The target is a bacterial HTH arsR-type domain-containing protein.

Target sequence: MTSCCSSKPAPKIKDLDALTKVYASLADPTRLRILALLRDGEICVCHLHASLDVPQPTASRHLAYLRKAGLVDARRQGIWMHYHLTPQDNPVVAAVVAASLHALSHTEASVKDERRLQVARKAS

Starting minibinder sequence: EVDLEEVMIRALEEMEKEEGYDDVLAMEVFQAFMWLIEQLRKKDKRENFTLEELLEEFAEYFDPEDYDEEFLESMKRFLRRMEELARREAKHQ

Here is the predicted structure of the unmutated complex.
């Protein structure tokens, strides 16, 4: 019995804390939905909370969590904040995020959230 | 009566001068309170509510255990500035 075709070693993660923060960020339905909404580009916080159908303080709390984890960044435009996915330099983190986003595209929640996003953008 | 939106904008401007200012975090707090003002306007007269009424409404959505220390500190700084400015403006009215 031989261990055939081992995958190439991933770049070393210096400690498990970084990877743990990524998984902790993914372990919440609202944060997953935020990440899925941001897949196709930048969205302002007002449209995010409307798309999720949650109060804005709830959306803001989760966005702060994701920003600290290094998964989203924000851009200020006047009094508005726009959020986008942070490009991941670490290939292991990038792979975990990409797999999670792929899985989310197969959920009913993603379809409903996207429909609400379209409605929110027309209303503004 | 003080214009709560103007007080909030000025509070944000004063926070921008403080050491340890985090622009993203401050804007997240600012936008959360702007949303609350919109809820109050839908529910009642927009120009007849006070900072206390805003804080009472915020308590329905806020659990400090859900937030980290940086967010809570930014919120406390924002609220402190709002209280100071609202008090100052009320004296000049």
């Amino acid at each position: 019995m031989t261990s055939c075709c081992s995958s190439k070693p991933a770049p070393k993660i210096k400690d498990l804390d970084a990877l743990t923060k990524v998984y902790a960020s993914l372990a919440d339905p609202t944060r997953l939905r935020i990440l899925a909404l941001l897949r196709d580009g930048e969205i302002c916080v007002c449209h995010l909370h409307a798309s999720l159908d949650v109060p804005q303080p709830t959306a803001s709390r989760h966005l702060a969590y994701l920003r600290k984890a290094g998964l989203v960044d924000a851009r200020r435009q006047g009094i508005w904040m726009h959020y986008h996915l942070t490009p991941q330099d670490n290939p292991v983190v990038a792979a975990v995020v990409a797999a999670s986003l792929h899985a989310l595209s197969h959920t009913e929640a993603s379809v409903k959230d996207e429909r609400r996003l379209q409605v929110a953008r027309k209303a503004s | 009566e003080v214009d709560l939106e103007e007080v909030m904008i000025r509070a944000l401007e004063e926070m921008e001068k403080e050491e340890g200012y985090d622009d993203v975090l401050a804007m997240e707090v600012f936008q959360a309170f702007m949303w609350l003002i919109e809820q109050l306007r839908k529910k009642d007269k927009r120009e007849n509510f006070t900072l206390e009424e805003l804080l009472e409404e915020f308590a329905e959505y806020f659990d400090p255990e859900d937030y980290d220390e940086e967010f809570l500190e930014s919120m406390k700084r924002f609220l402190r500035r709002m209280e100071e400015l609202a008090r100052r403006e009320a004296k000049h009215q």

Every structure described here, and every verdict on whether an edit strengthens, weakens or preserves binding, comes from computation rather than measurement.

## Trial 1: E28->T and D66->Y

The binder edits E28->T, in helix 2, and D66->Y, in a loop, are together predicted to leave the stability of the complex about unchanged. Each removes a negative charge, one in favor of a small hydroxyl-bearing side chain and the other of an aromatic ring. Neither the starting binder nor the variant can be placed reliably on the target, so there are no contacts to compare. The edits could both be neutral, or their effects could cancel. The starting sequence remains the working design.

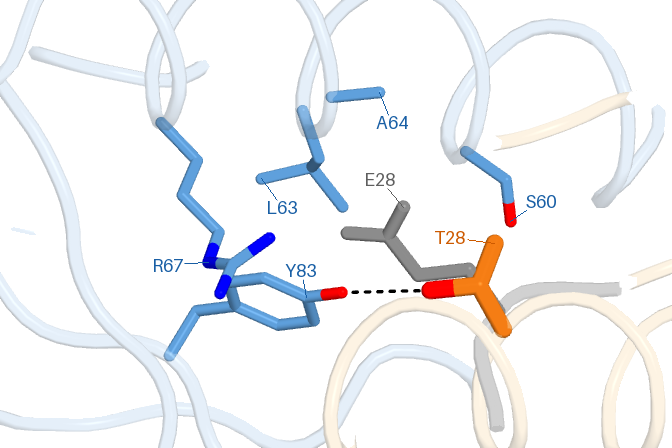
The binder edit E28->T, with the old side chain in gray, the new one in orange, and target residues S60, L63, A64, R67 and Y83 in blue. In every panel, a dashed line is a polar contact in that particular model; the discussion ignores those that don't recur across predictions.

## Trial 2: W35->H

W35->H yields a binder expected to grip the target less firmly than the working design. This helix 2 position trades a broad indole for a smaller, more polar ring. Lost nonpolar surface is a plausible cause, although neither version has a dependable bound structure to confirm it. The binder keeps W35.

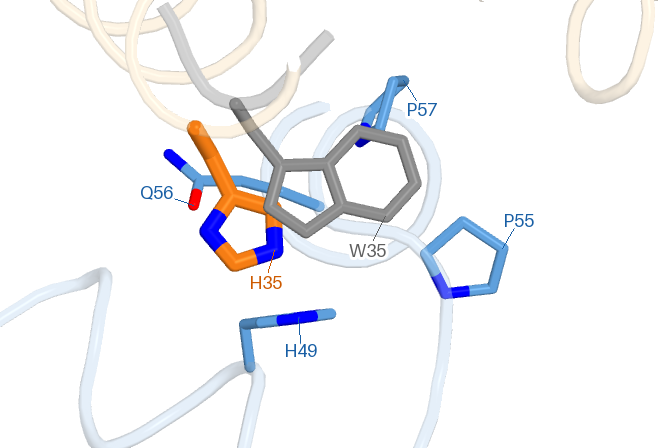
The binder edit W35->H, shown with target residues H49, P55, Q56 and P57.

## Trial 3: W35->F

Following W35->F, predicted binding to the target is reduced. Phenylalanine is aromatic and hydrophobic, but it is smaller than tryptophan and lacks the ring NH. The binding geometry is still uncertain, yet the two replacements together suggest that an aromatic ring alone is not enough and that the size or shape of the indole matters. The edit is dropped.

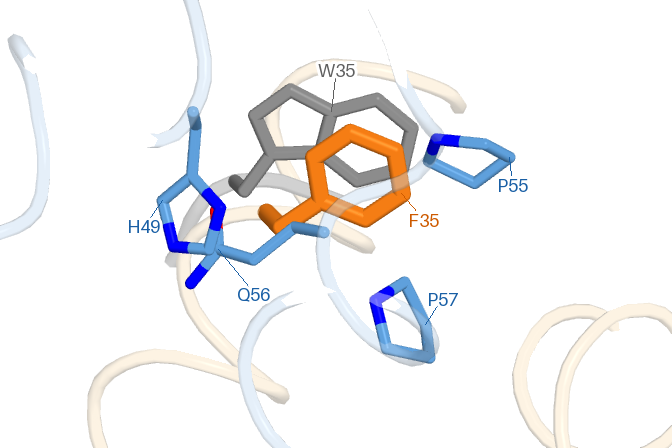
The binder edit W35->F, shown with target residues H49, P55, Q56 and P57.

## Trial 4: Q31->N

The Q31->N variant does essentially nothing to computed binding relative to the working design. The edit keeps the amide at this helix 2 position and shortens its reach by one methylene group. With neither binder convincingly docked, the tie says little about what that reach would be worth in a well-formed interface. The binder retains Q31.

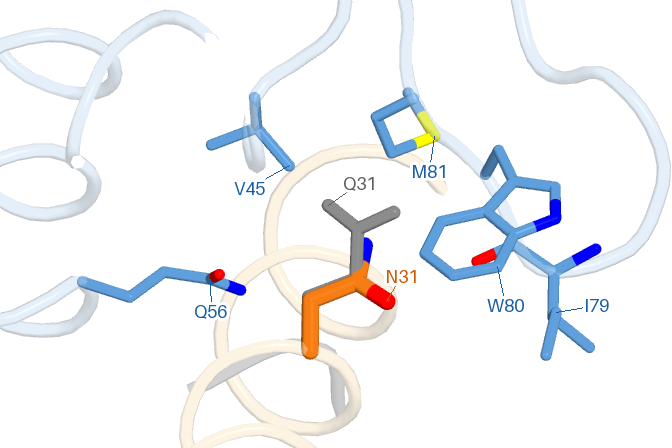
The binder edit Q31->N, with target residues V45, Q56, I79, W80 and M81.

## Trial 5: F30->M

With F30->M, the binder is predicted to bind about as strongly as the working design. A rigid ring in helix 2 gives way to a flexible thioether chain, so the position stays hydrophobic while changing shape. No trustworthy contacts can be assigned to either residue, and the edit is not carried forward.

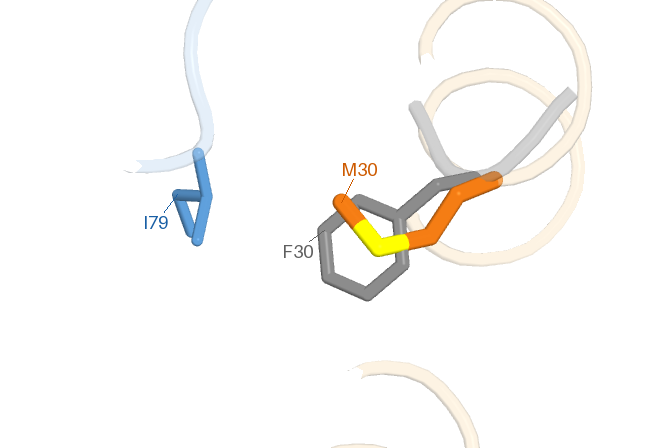
The binder edit F30->M, with target residue I79.

## Trial 6: E70->L

The modelled outcome of E70->L is a less stable complex. The edit replaces a carboxylate in binder helix 4 with a nonpolar branch, and the binder's placement remains unresolved. The target is rich in arginine and lysine, so weaker electrostatic attraction is one possible reason, though the loss of other acids in trial 1 carries no clear penalty. The working design keeps E70.

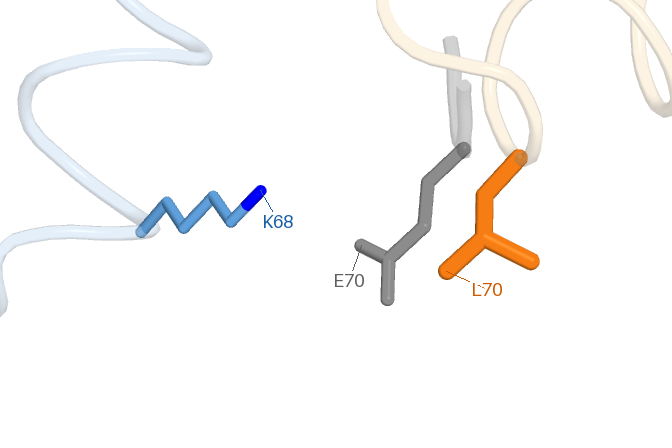
The binder edit E70->L, with target residue K68.

## Trial 7: D66->A

D66->A gives a binder predicted to hold the target about as firmly as the working design does. Alanine cuts this loop side chain back to a methyl group, and the complex still has no well-defined arrangement. The aspartate appears to contribute little, and simply removing it brings no benefit. The working design is unchanged.

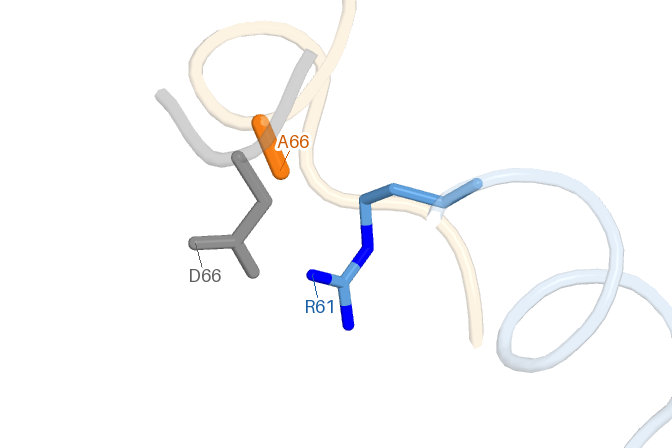
The binder edit D66->A, with target residue R61.

## Trial 8: D66->Q

After D66->Q, computed binding is essentially unaltered. Unlike the working design, however, this variant sits on the target definitely enough for contacts to be read: binder Q66 lies against target R61 and forms a hydrogen bond with it. An amide oxygen is a natural acceptor for arginine, but a reasonable-looking contact need not bring a net gain. The edit is not adopted.

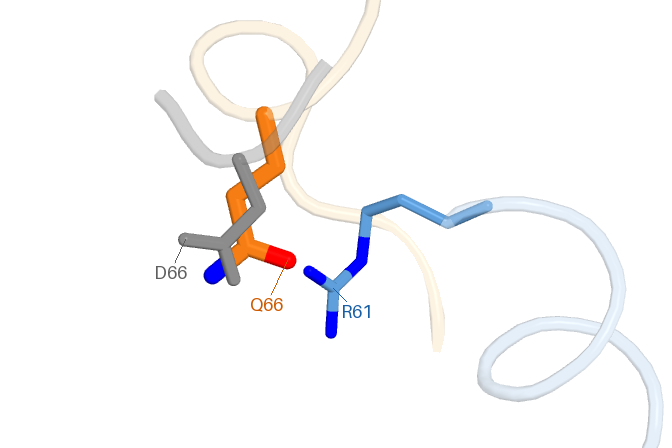
The binder edit D66->Q, with target residue R61.

## Trial 9: D66->F

What D66->F does to predicted binding is improve it greatly. Whereas the aspartate version has no reliable placement, binder F66 nestles against target T58, R61 and H62. These residues are polar, but each offers a surface that suits a phenyl ring: the threonine methyl group, the arginine's methylene chain and flat guanidinium, and the histidine ring.

Alanine and glutamine remove the same charge without benefit, so the gain probably comes from the packing of the ring. Tyrosine gives no such gain in trial 1, but there it is accompanied by E28->T. Either its hydroxyl is poorly accommodated or the second edit may mask a benefit, and these trials cannot tell which. The D66->F variant becomes the working design.

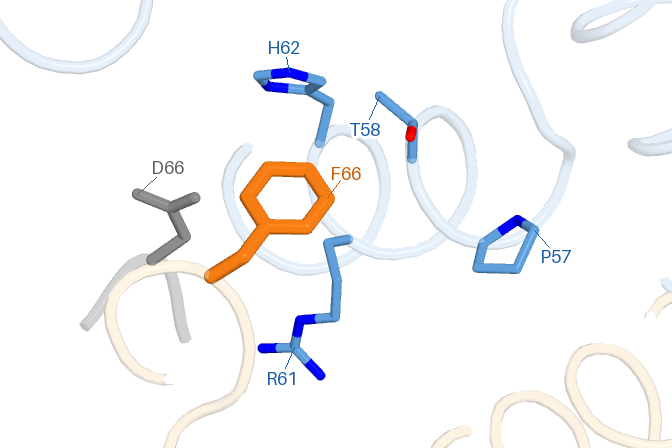
The binder edit D66->F, with target residues P57, T58, R61 and H62.

## Trial 10: W35->K

The binder carrying W35->K is predicted to bind far more weakly than the working design. Before the edit, binder W35 rests on target P55, Q56 and P57; afterward, the binder has no clear position on the target. Proline rings pack well against aromatic faces, and a flexible, charged lysine offers no equivalent surface. The losses with histidine and phenylalanine in the starting sequence fit the same inference, that this patch favors the full indole. W35 stays in the binder.

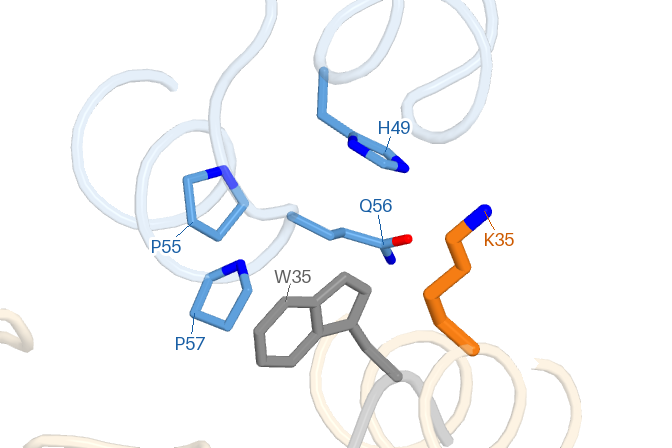
The binder edit W35->K, with target residues H49, P55, Q56 and P57.

## Trial 11: D68->E

D68->E is computed to destabilize the complex. From its loop, binder D68 forms salt bridges with target R61 and K68, whereas the glutamate only grazes K68. The charge is the same, so the extra methylene group probably carries the carboxylate out of position.

Elsewhere, binder E28 gains packing against target A64, a salt bridge with target R67 and a hydrogen bond to target Y83, but these evidently do not compensate. Even a conservative edit can rearrange an interface, and this one is set aside.

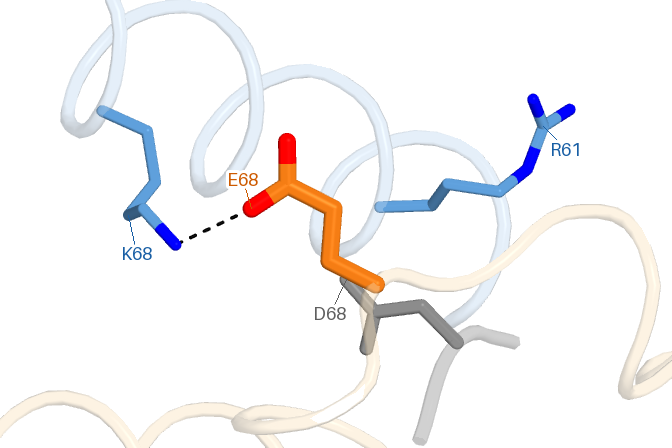
The binder edit D68->E, with target residues R61 and K68.

## Trial 12: L12->E

L12->E produces a binder with a weaker predicted grip than the working design. In helix 1, binder L12 only brushes target R76, and the glutamate turns this into a salt bridge. At the same time, binder D23 loses its own bridge to that arginine. The edit therefore seems to exchange one ion pair for another while giving up a hydrophobic side chain that may support the binder's fold. The leucine is retained.

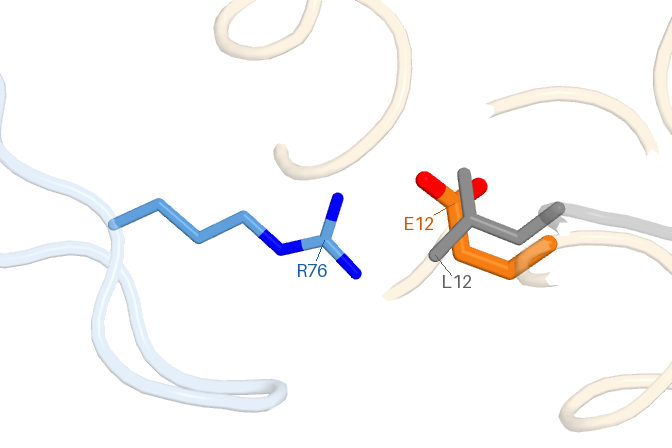
The binder edit L12->E, with target residue R76.

## Trial 13: F30->V

Following F30->V, modelled binding is reduced. Binder F30 leans on target I79, but the shorter valine makes no lasting contact with the target. Binder M34 takes up packing against I79, and binder Q31 gains a backbone hydrogen bond with target Q56, without making up the difference. Reach may be what matters here, which would also fit the neutral result for the longer methionine in the starting sequence. Valine's low helix propensity could add to the cost. The working design keeps F30.

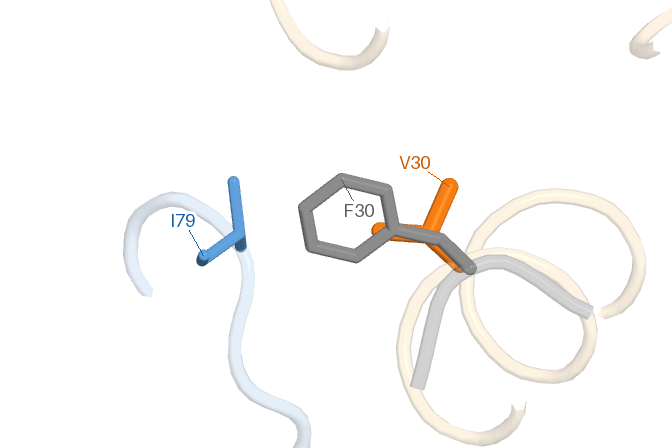
The binder edit F30->V, with target residue I79.

## Trial 14: V24->P and M27->D

The combined effect of V24->P and M27->D, both in helix 2, is to lower predicted binding relative to the working design. Binder V24 packs against target R67, A74 and M81, and with proline this is replaced by a backbone hydrogen bond with R67. Binder M27 lies against target R76, I79 and M81; the aspartate keeps the M81 contact and forms salt bridges with target R67 and R76.

The changes spread further. Binder E28 gains the same contacts with target A64, R67 and Y83 as in trial 11, while the bridges from binder D23 to target R76 and from binder D68 to target K68 disappear. Lost packing and displaced ion pairs may outweigh the new contacts, but neither edit can be blamed alone. The pair is not adopted.

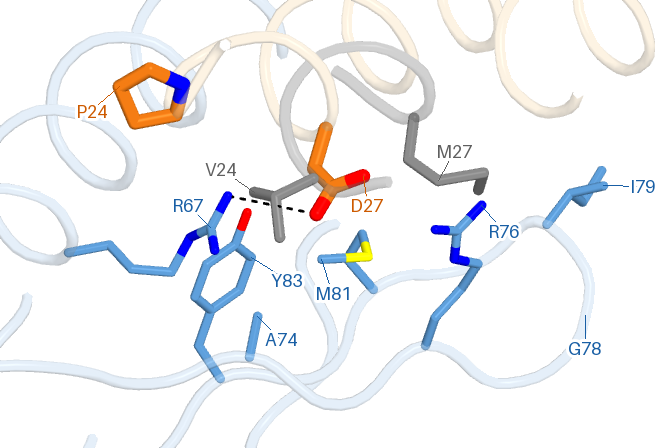
The binder edits V24->P and M27->D, with target residues including R67, A74, R76, I79 and M81.

## Trial 15: E16->K and E70->F

With E16->K in helix 1 and E70->F in helix 4, the binder is expected to bind much more weakly than the working design. Beforehand, binder E16 forms a salt bridge with target R76, and binder E70 forms one with target K68. Afterward, no dependable bound arrangement emerges. One edit reverses a charge beside an arginine and the other removes the partner of a lysine, so poorer charge complementarity is the likely explanation. This agrees with the result for E70->L, although the share of each edit is unknown. Both glutamates are kept.

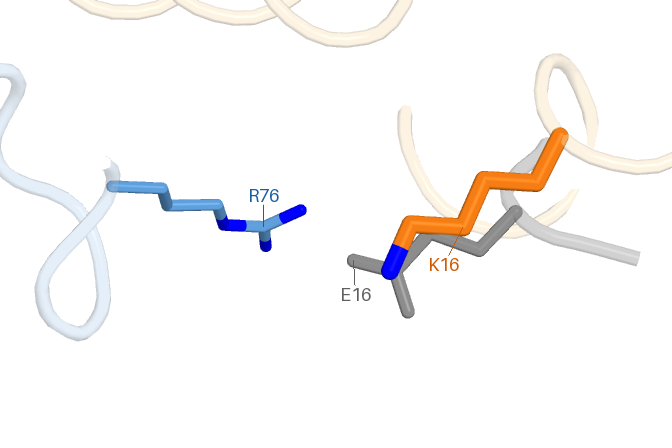
The binder edit E16->K, with target residue R76.

## Trial 16: M27->D and A32->I

Together, M27->D and A32->I in helix 2 are predicted to stabilize the complex greatly. Binder D27 again exchanges methionine's packing against target R76 and I79 for salt bridges with target R67 and R76, while still touching target M81. Binder A32 already contacts target P57, and isoleucine presents a larger nonpolar surface to the same ring.

Nearby contacts shift as well. Binder D23 moves its salt bridge from target R76 to R67, binder D22 pairs with target K68 as binder D68 releases it, and binder V24 leaves target M81 and gains target A64.

Since M27->D appears both here and in trial 14, the accompanying edit matters. Isoleucine may supply the gain, proline may have hidden a benefit of aspartate, or the two present edits may cooperate. Neither is tested alone, so the credit belongs to the pair, and both enter the working design.

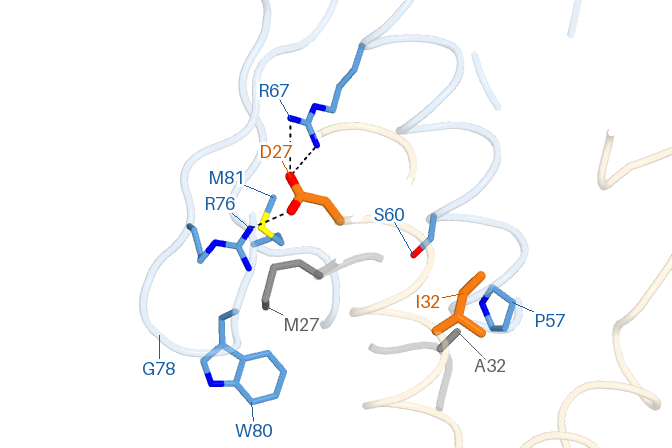
The binder edits M27->D and A32->I, with target residues including P57, S60, R67, R76 and M81.

## The final design

The best design overall carries M27->D, A32->I and D66->F. It is predicted to bind far better than the starting sequence, and its modelled interface is well defined.

Final sequence: EVDLEEVMIRALEEMEKEEGYDDVLADEVFQIFMWLIEQLRKKDKRENFTLEELLEEFAEYFDPEFYDEEFLESMKRFLRRMEELARREAKHQ

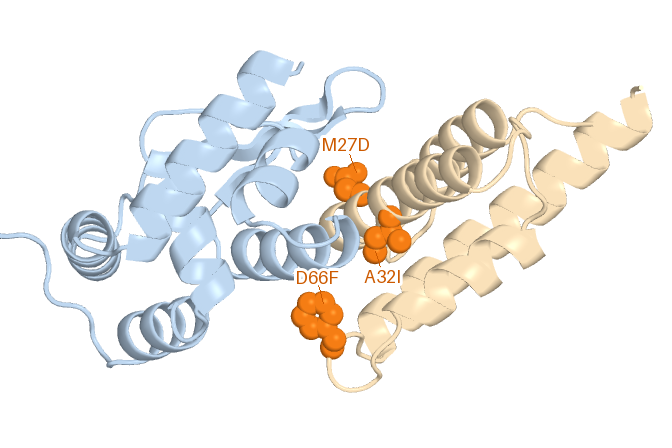
The whole final complex, with the target in pale blue, the binder in pale orange, and the side chains that differ from the start as orange spheres.

The predictions favor a binder that lays helix 2 and the loop around position 66 against the target, with substantial nonpolar side chains at specific places. The clearest cases are phenylalanine at binder position 66, against target T58, R61 and H62, and tryptophan at binder position 35, against target P55, Q56 and P57. Binder position 30 appears to need enough length to reach target I79, which binder I9 and M34 also contact. Binder Q31 fits against target V45, M81 and Y83, and binder I32 on target P57 is favored in combination with binder D27.

Around this packing, the predictions favor acidic side chains facing the target's basic ones. Binder D23 and D27 pair with target R67, and D27 also reaches target R76. Binder E28 and D68 pair with target R61, and binder D22 and E70 with target K68.

The binder changes they disfavor are replacing W35 with a smaller ring or lysine, shortening F30 to valine, lengthening D68, making E70 nonpolar (alone or with a charge reversal at E16), and combining proline at position 24 with D27. An added acid that only displaces an existing salt bridge, as at position 12, is also disfavored. Predicted binding is strongest when large nonpolar side chains cover the target's packing surfaces and carboxylates of suitable length meet the surrounding arginines and lysine.